Mutations in a minibinder against a BppU N-terminal domain-containing protein

The target was the BppU N-terminal domain-containing protein from Sphingobium jiangsuense.

Target sequence: MRTERMDIRVYRNADYCEDWQLNDNIGAPIDLTGCTLDLKIRANAGQGSIVAAATIDLHDPENGIFTVTIDGASLSSVAGAGEIIRLAYDLRVTYPDGIQAIPVAGHIILTPGVTY

Starting binder sequence: SDPIIEALKKGDYKLFWALLKERAKEAEEKGEKAKKEMSEFYKEIYKEMKENGVSKELISEFLNYVITPTPR

Structure prediction before any mutation:
């Protein structure tokens, strides 16, 4: 299995903010020095406009650690406010030489909030 | 010479993948020294792919195989 499938739960009335780490499949951290990381969210994979993009802070590149932030408000335009909505996303890593990989993909599970 | 690197240079990608996955499995079973050696070997494979003009598609496939997120 090449690309890891991972779903992210995001509440419309809150923010998602978590540290992620990329390792090799033997457990050693990946050195992301000089890499660019992008996480984009669309209604469906490969089609349509970008619904939102995560803010990525690569604060510890040598250890492959970065913060992924998805503001709930950035997803406010998504229809179905009272429903659980699945949005497609992936993480793209671009190496300094331009080689690109998609190590992580899945769905944003956009969940309606109560406190607002 | 390393049979995995030789398979890569010959363009025998079926053999390359088979041997690579087998060695990774063995490294997981043998312990920390073998794991460290395997992690360094992944870096060597990446270098060899670039030096031998391996397609971007295969290099990307290799990286997708190697890179995993830490479960949360």
């Amino acid at each position: 299995m090449r690309t890891e499938r991972m779903d992210i739960r995001v509440y419309r009335n809150a923010d998602y903010c978590e540290d992620w780490q990329l390792n090799d499949n033997i457990g050693a951290p990946i050195d992301l020095t000089g890499c660019t990381l992008d996480l984009k969210i669309r209604a469906n994979a490969g089609q349509g406009s970008i619904v939102a993009a995560a803010t990525i802070d690569l604060h510890d590149p040598e250890n492959g650690i970065f913060t992924v932030t998805i503001d709930g408000a950035s997803l406010s335009s998504v229809a179905g406010a009272g429903e659980i909505i699945r949005l497609a996303y992936d993480l793209r890593v671009t190496y300094p030489d331009g080689i690109q990989a998609i190590p992580v993909a899945g769905h944003i599970i956009l969940t309606p909030g109560v406190t607002y | 010479s390393d049979p995995i690197i030789e398979a890569l240079k010959k363009g025998d990608y079926k053999l390359f993948w088979a041997l690579l996955k087998e060695r990774a499995k063995e490294a997981e079973e043998k312990g920390e020294k073998a794991k460290k050696e395997m992690s360094e070997f992944y870096k060597e494979i990446y270098k060899e792919m670039k030096e031998n003009g391996v397609s971007k598609e295969l290099i990307s496939e290799f990286l997708n195989y190697v890179i995993t997120p830490t479960p949360r």

All structures and effects described here are computed predictions, and none has been checked by experiment.

1. E28->Q + Y65->F was predicted to leave binding about the same. Binder residue 28 traded contact with the target's I26 for a hydrogen bond to the backbone of its N25. F65 no longer lay against N25 but kept its main-chain hydrogen bond to it, which needs no tyrosine hydroxyl. The starting design remained the parent sequence, the best so far and the basis for the next mutant.

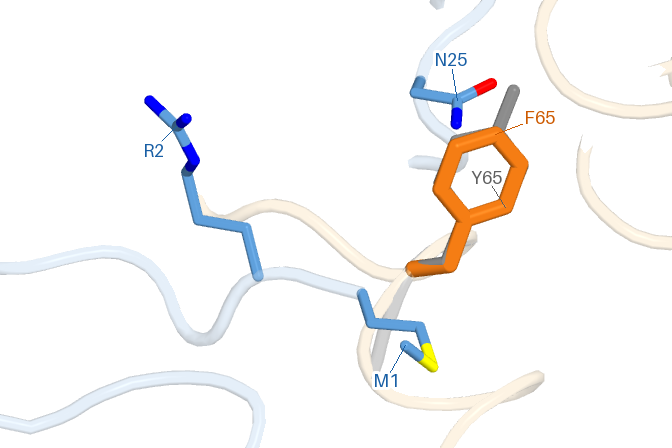
Y65->F with target residues M1, R2 and N25, showing the old side chain in gray, the new one in orange and the target's residues in blue. Each close-up shows one of several predicted models, with close polar atoms joined by dashes; the text follows the consensus of the predictions, so the two can differ.

2. Y42->F + Y46->K was predicted to weaken binding greatly and was dropped. F42 still covered the target's D24, N25 and I26 but had no hydroxyl to bond with N25. K46 rested against target Y95 without the tyrosine's hydrogen bond to D97, and binder T68 also lost contacts. Either missing hydroxyl could have contributed.

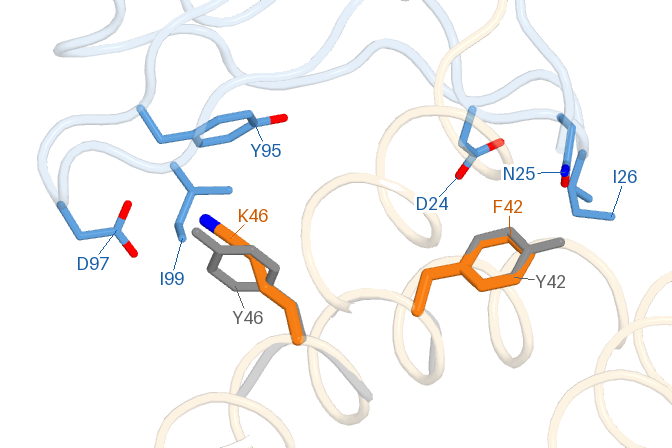
Y42->F + Y46->K with target residues D24, N25, I26, Y95 and D97.

3. K35->M + T68->V was computed to be favorable and became the parent sequence. M35 met the target's I26 as the lysine had, but without a charge. In the binder's short strand, V68 gave up the threonine's side-chain hydrogen bond, kept the backbone pairing with target N23, and nestled against N23 and N25. Better nonpolar packing at either site may explain the gain.

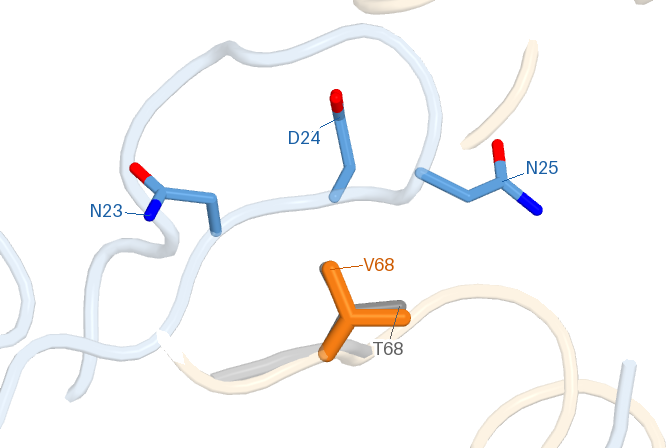
T68->V with target residues N23, D24 and N25.

4. V66->I + P69->W was predicted to diminish binding and was not kept. I66 held its backbone bond to the target's N25 but lost contact with D24. W69 gained a backbone hydrogen bond to target E4 and reached M6, W20 and L22, while binder R72 also picked up contacts. These additions did not explain the decline, though the lost D24 contact or the bulk of tryptophan might.

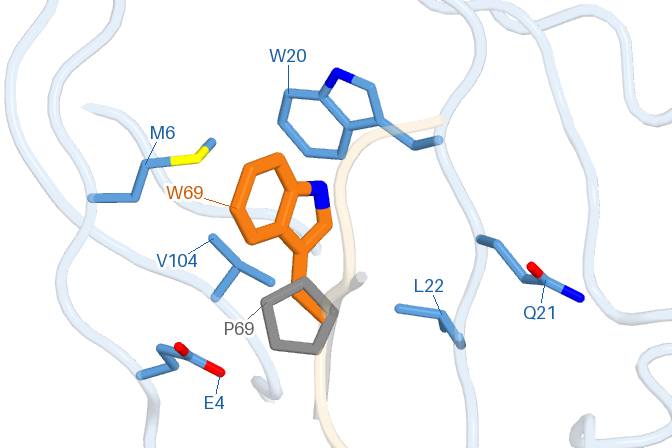
P69->W with target residues E4, M6, W20, L22 and V104.

5. The mutant S60->N + I67->M was predicted to bind much more weakly and was discarded. N60 preserved the hydrogen bond to the backbone of target Q100. M67 still touched the target's I30 and P103 but exchanged L22 for Y95. A branched isoleucine, well suited to a strand, may fit this hydrophobic patch better than a flexible methionine, although N60 could also have been costly.

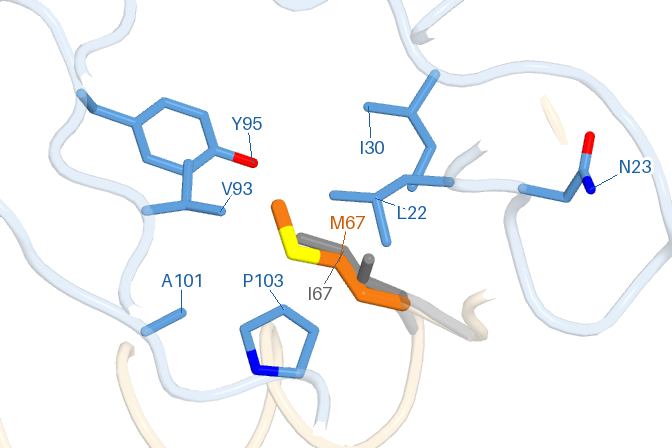
I67->M with target residues L22, I30, Y95 and P103.

6. K50->N + V68->I was predicted to be highly damaging, so the parent sequence stood. Short, neutral N50 hardly reached the target's D97, and the salt bridge disappeared. I68 kept its backbone pairing with target N23, but its side chain now met E4 and N25 instead of N23 and N25. The lost ion pair was the more obvious suspect.

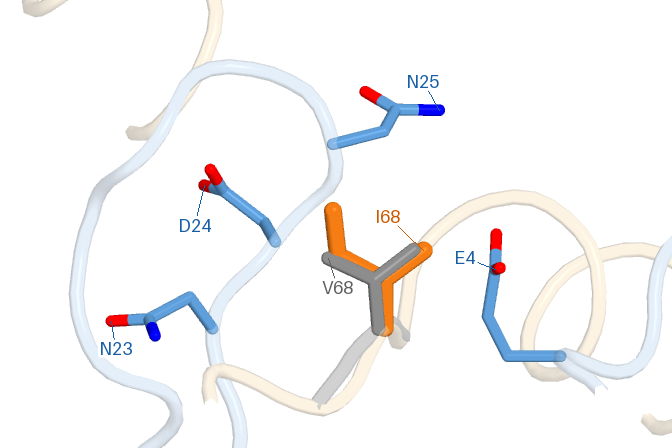
V68->I with target residues E4, N23 and N25.

7. Y46->Q + N64->E was predicted to be tolerated, with no gain to carry forward. Q46 only grazed the target's Y95 and made no bond to D97. E64 retained the hydrogen bond to the backbone of target I102 and added contact with A101 and I102. Unless the two changes offset each other, the Y46 hydroxyl was dispensable, which would point to F42 or the introduced lysine in mutant 2.

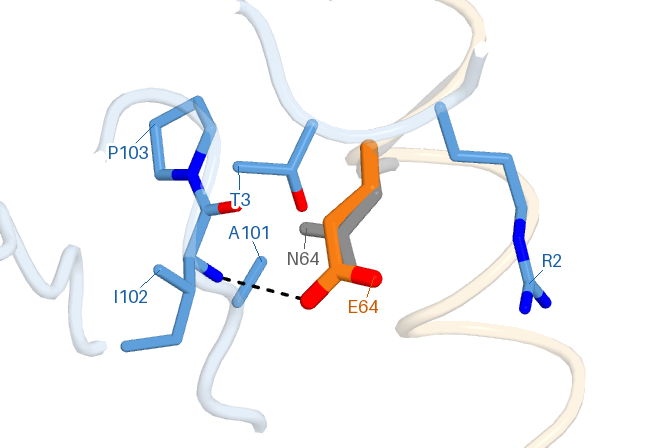
N64->E with target residues A101, I102 and P103.

8. M35->E + M38->L was computed to be unfavorable and was set aside. L38 stayed against the target's I26, but E35 scarcely touched it, and binder E28 lost its contact there too. That exposed isoleucine was left less well covered, probably because a short, charged glutamate is a poor partner for it.

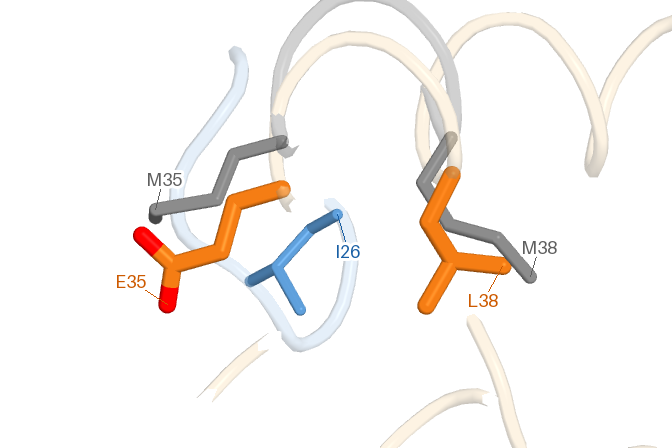
M35->E + M38->L with target residue I26.

9. E28->F + V66->D was predicted to weaken binding severely and was dropped. No reliable complex emerged, so the new contacts were unknown. In the parent sequence, E28 touched the target's I26, and V66 lay against D24 while pairing with the backbone of N25. An aspartate beside D24 could be repelled, though the large ring at 28 might also have interfered.

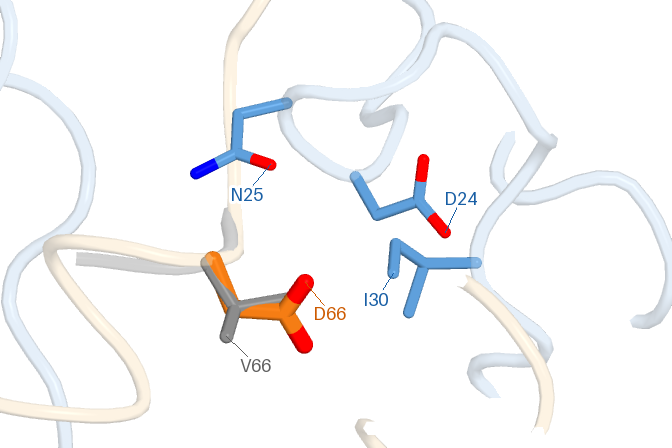
V66->D with target residues D24, N25 and I30.

10. For N64->E + Y65->H, predicted binding was essentially unchanged, and the parent sequence stayed. E64 again lay along the target's A101 and I102. H65 lost side-chain contact with target N25, kept the main-chain bond to it, and bonded to the backbone of M1. As in mutant 1, the backbone at 65 seemed to matter more than the kind of ring.

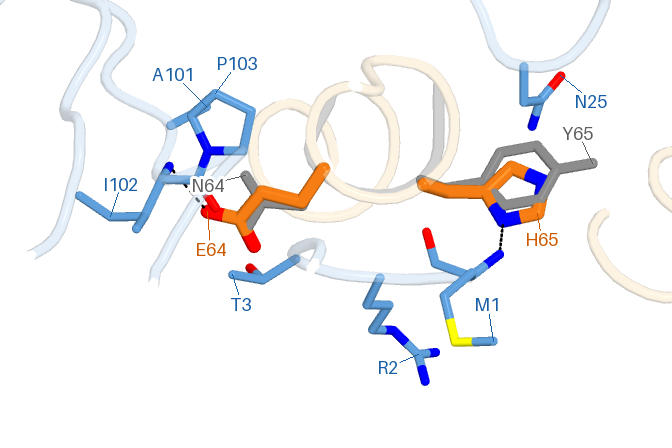
N64->E + Y65->H with target residues M1, N25, A101 and I102.

11. M35->K + I59->E was computed to be strongly unfavorable and was not kept. The restored K35 still touched the target's I26. E59 remained against target I99 but brought a negative charge close to D97, and binder L63 lost contact with A101. Repulsion and a poorer hydrophobic match plausibly added to any cost of giving up M35.

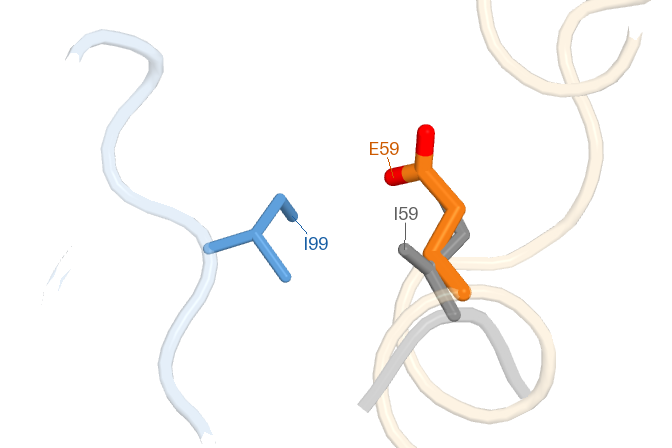
I59->E with target residue I99.

12. S39->M + K50->Y was predicted to diminish binding sharply and was discarded. The binder could not be placed with any certainty. Methionine cannot reproduce the serine's hydrogen bond to the target's D24, nor tyrosine the lysine's salt bridge to D97. This echoed mutant 6, where losing K50 also accompanied a large decline.

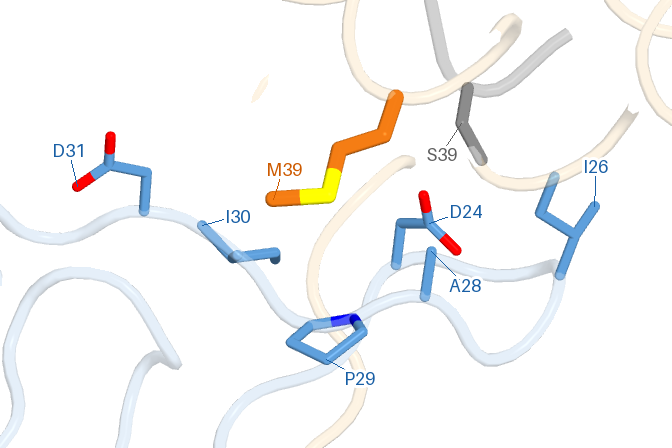
S39->M with target residues D24, I26, A28 and I30.

13. I59->V + L63->V was predicted to be very damaging and was dropped. Here too the modelled arrangement was too uncertain to interpret. I59 had rested on the target's I99, and L63 on its Y95 and A101. Valines keep the hydrophobic character, but they may have been too short to reach, and they are less comfortable in a helix.

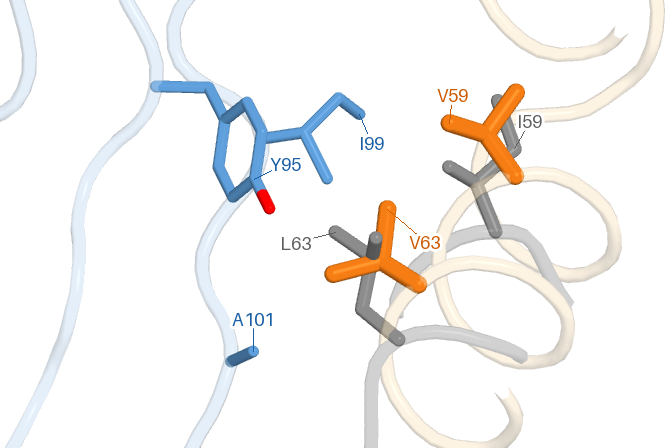
I59->V + L63->V with target residues Y95, I99 and A101.

14. With V68->T + T70->Y, the binder was predicted to bind far more weakly, and the parent sequence was retained. The backbone bonds to the target's N23 and Q21 survived. However, T68 lacked the valine's packing against N23 and N25, and Y70 lost the threonine's hydrogen bond to N23. Poorer packing at 68 and an awkwardly large ring at 70 were both possible causes.

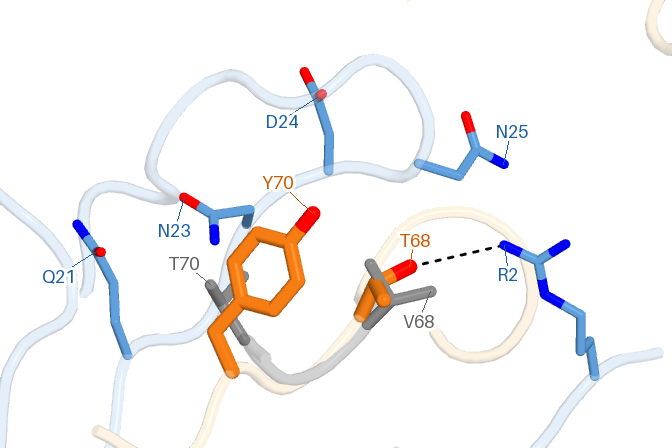
V68->T + T70->Y with target residues Q21, N23 and N25.

15. A24->S + T70->S was computed to be roughly neutral and was not adopted. Binder residue 24 only brushed the target's I26 in either form. S70 kept the backbone bond to target Q21 and the hydrogen bond to N23, and also leaned on Q21. The threonine's methyl group thus appeared unnecessary.

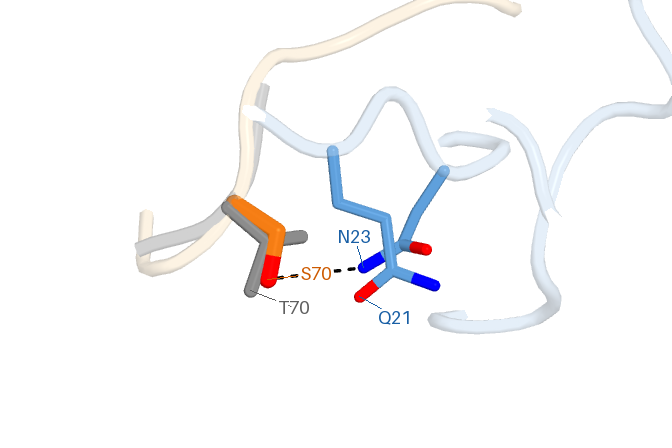
T70->S with target residues Q21 and N23.

16. P69->L + T70->G was predicted to strengthen binding and became the parent sequence. Unlike proline, L69 had a backbone NH to donate, and it bonded to the target's E4 while its side chain met M6, W20 and V104. G70 kept the backbone bond to target Q21 but lost the bond to N23, evidently an affordable loss. W69 had made similar contacts in mutant 4 without benefit, so either leucine fitted better or the accompanying mutations made the difference.

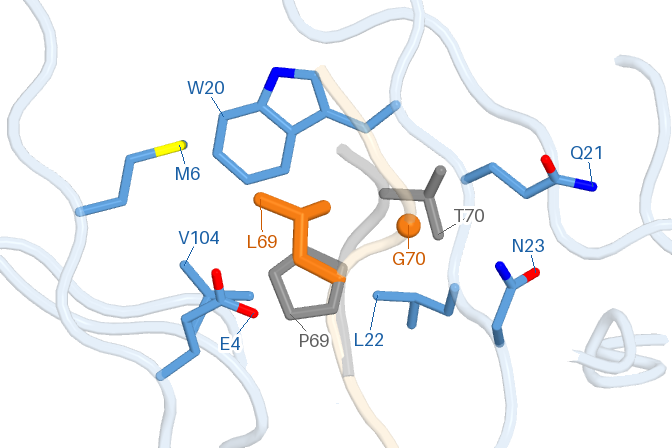
P69->L + T70->G with target residues E4, M6, W20, Q21, N23 and V104.

17. E28->L + N64->E was predicted to boost binding and was carried forward as the parent sequence. L28 offered the target's I26 a nonpolar partner in place of a charged one. E64 kept the contact with target A101 and the bond to the I102 backbone, and added packing against I102. Since E64 had appeared in two neutral mutants, L28 was the likelier source of the gain, but it was never tried alone.

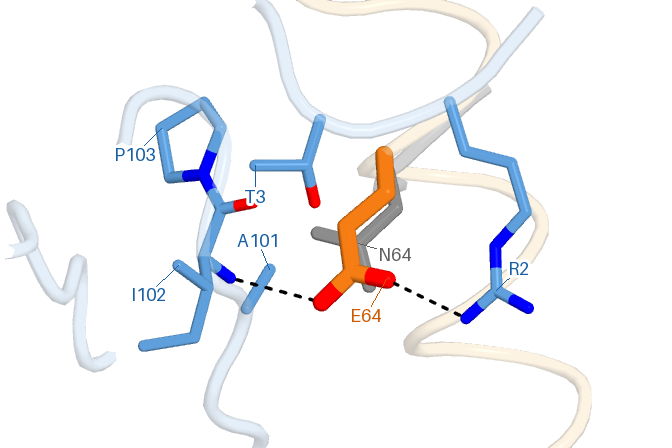
N64->E with target residues A101, I102 and P103.

18. S60->D + L63->Y was predicted to weaken binding markedly and was dropped. D60 lost the hydrogen bond to the backbone of target Q100, as expected if a carboxylate replaced a donor. Y63 reached the target's I99 as well as Y95 and A101, but binder Y46, K50 and K56 lost packing against Y95, D97 and I99, respectively. The larger ring may have pushed these neighbors away.

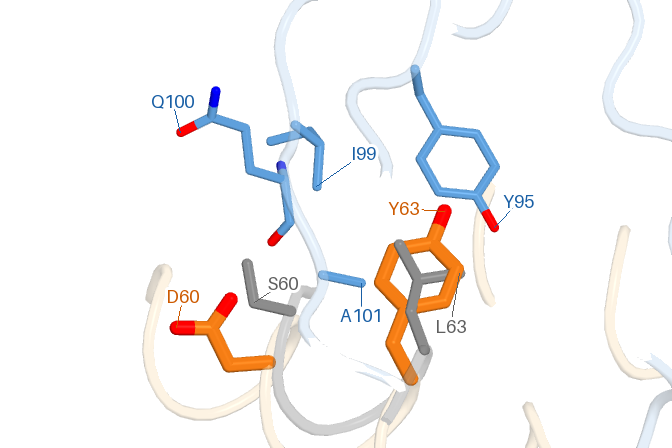
S60->D + L63->Y with target residues Y95, I99, Q100 and A101.

Mutant 17 was the best design overall, carrying E28->L + K35->M + N64->E + T68->V + P69->L + T70->G. It was predicted to bind much more tightly than the starting design, with a confidently modelled interface.

Final binder sequence: SDPIIEALKKGDYKLFWALLKERAKEALEKGEKAMKEMSEFYKEIYKEMKENGVSKELISEFLEYVIVLGPR

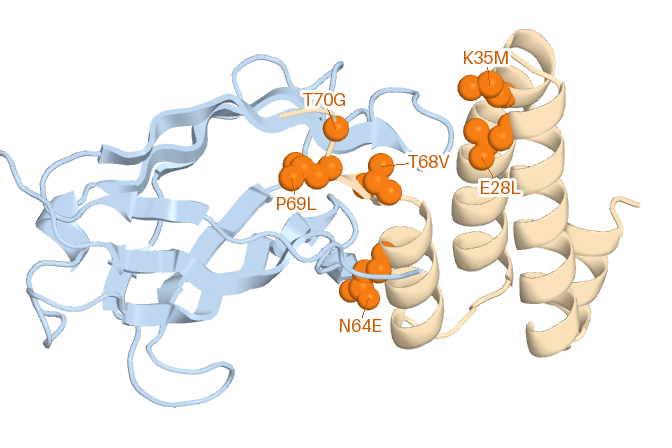
The final complex, with the target in pale blue, the binder in pale orange and the side chains that differ from the start as orange spheres.

Because the mutations came in pairs, the preferences at single positions remain inferences. The predictions favored a binder whose residues 66 to 70 paired through their backbone with the target's N25, N23 and Q21. Along that stretch they favored valine at 66 and 68, isoleucine at 67 against target L22, I30 and P103, leucine at 69 against M6, W20 and V104, and a small residue at 70.

From the helices, they favored nonpolar cover for target I26 by binder L28, M35 and M38, and full-length aliphatic side chains at 59 and 63 against target I99, Y95 and A101. The polar contacts to preserve were binder S39 to target D24, Y42 to N25, K50 to D97, and S60 to the Q100 backbone. Binder positions 24, 64 and 65 looked more forgiving, and 46 accepted glutamine.

The predictions argued against acidic residues at binder positions 35, 59, 60 and 66, particularly near the target's D24 and D97. They also disfavored removing the charge at 50, shortening 59 and 63, and placing large aromatic rings at 63, 69 or 70, even where a ring added contacts.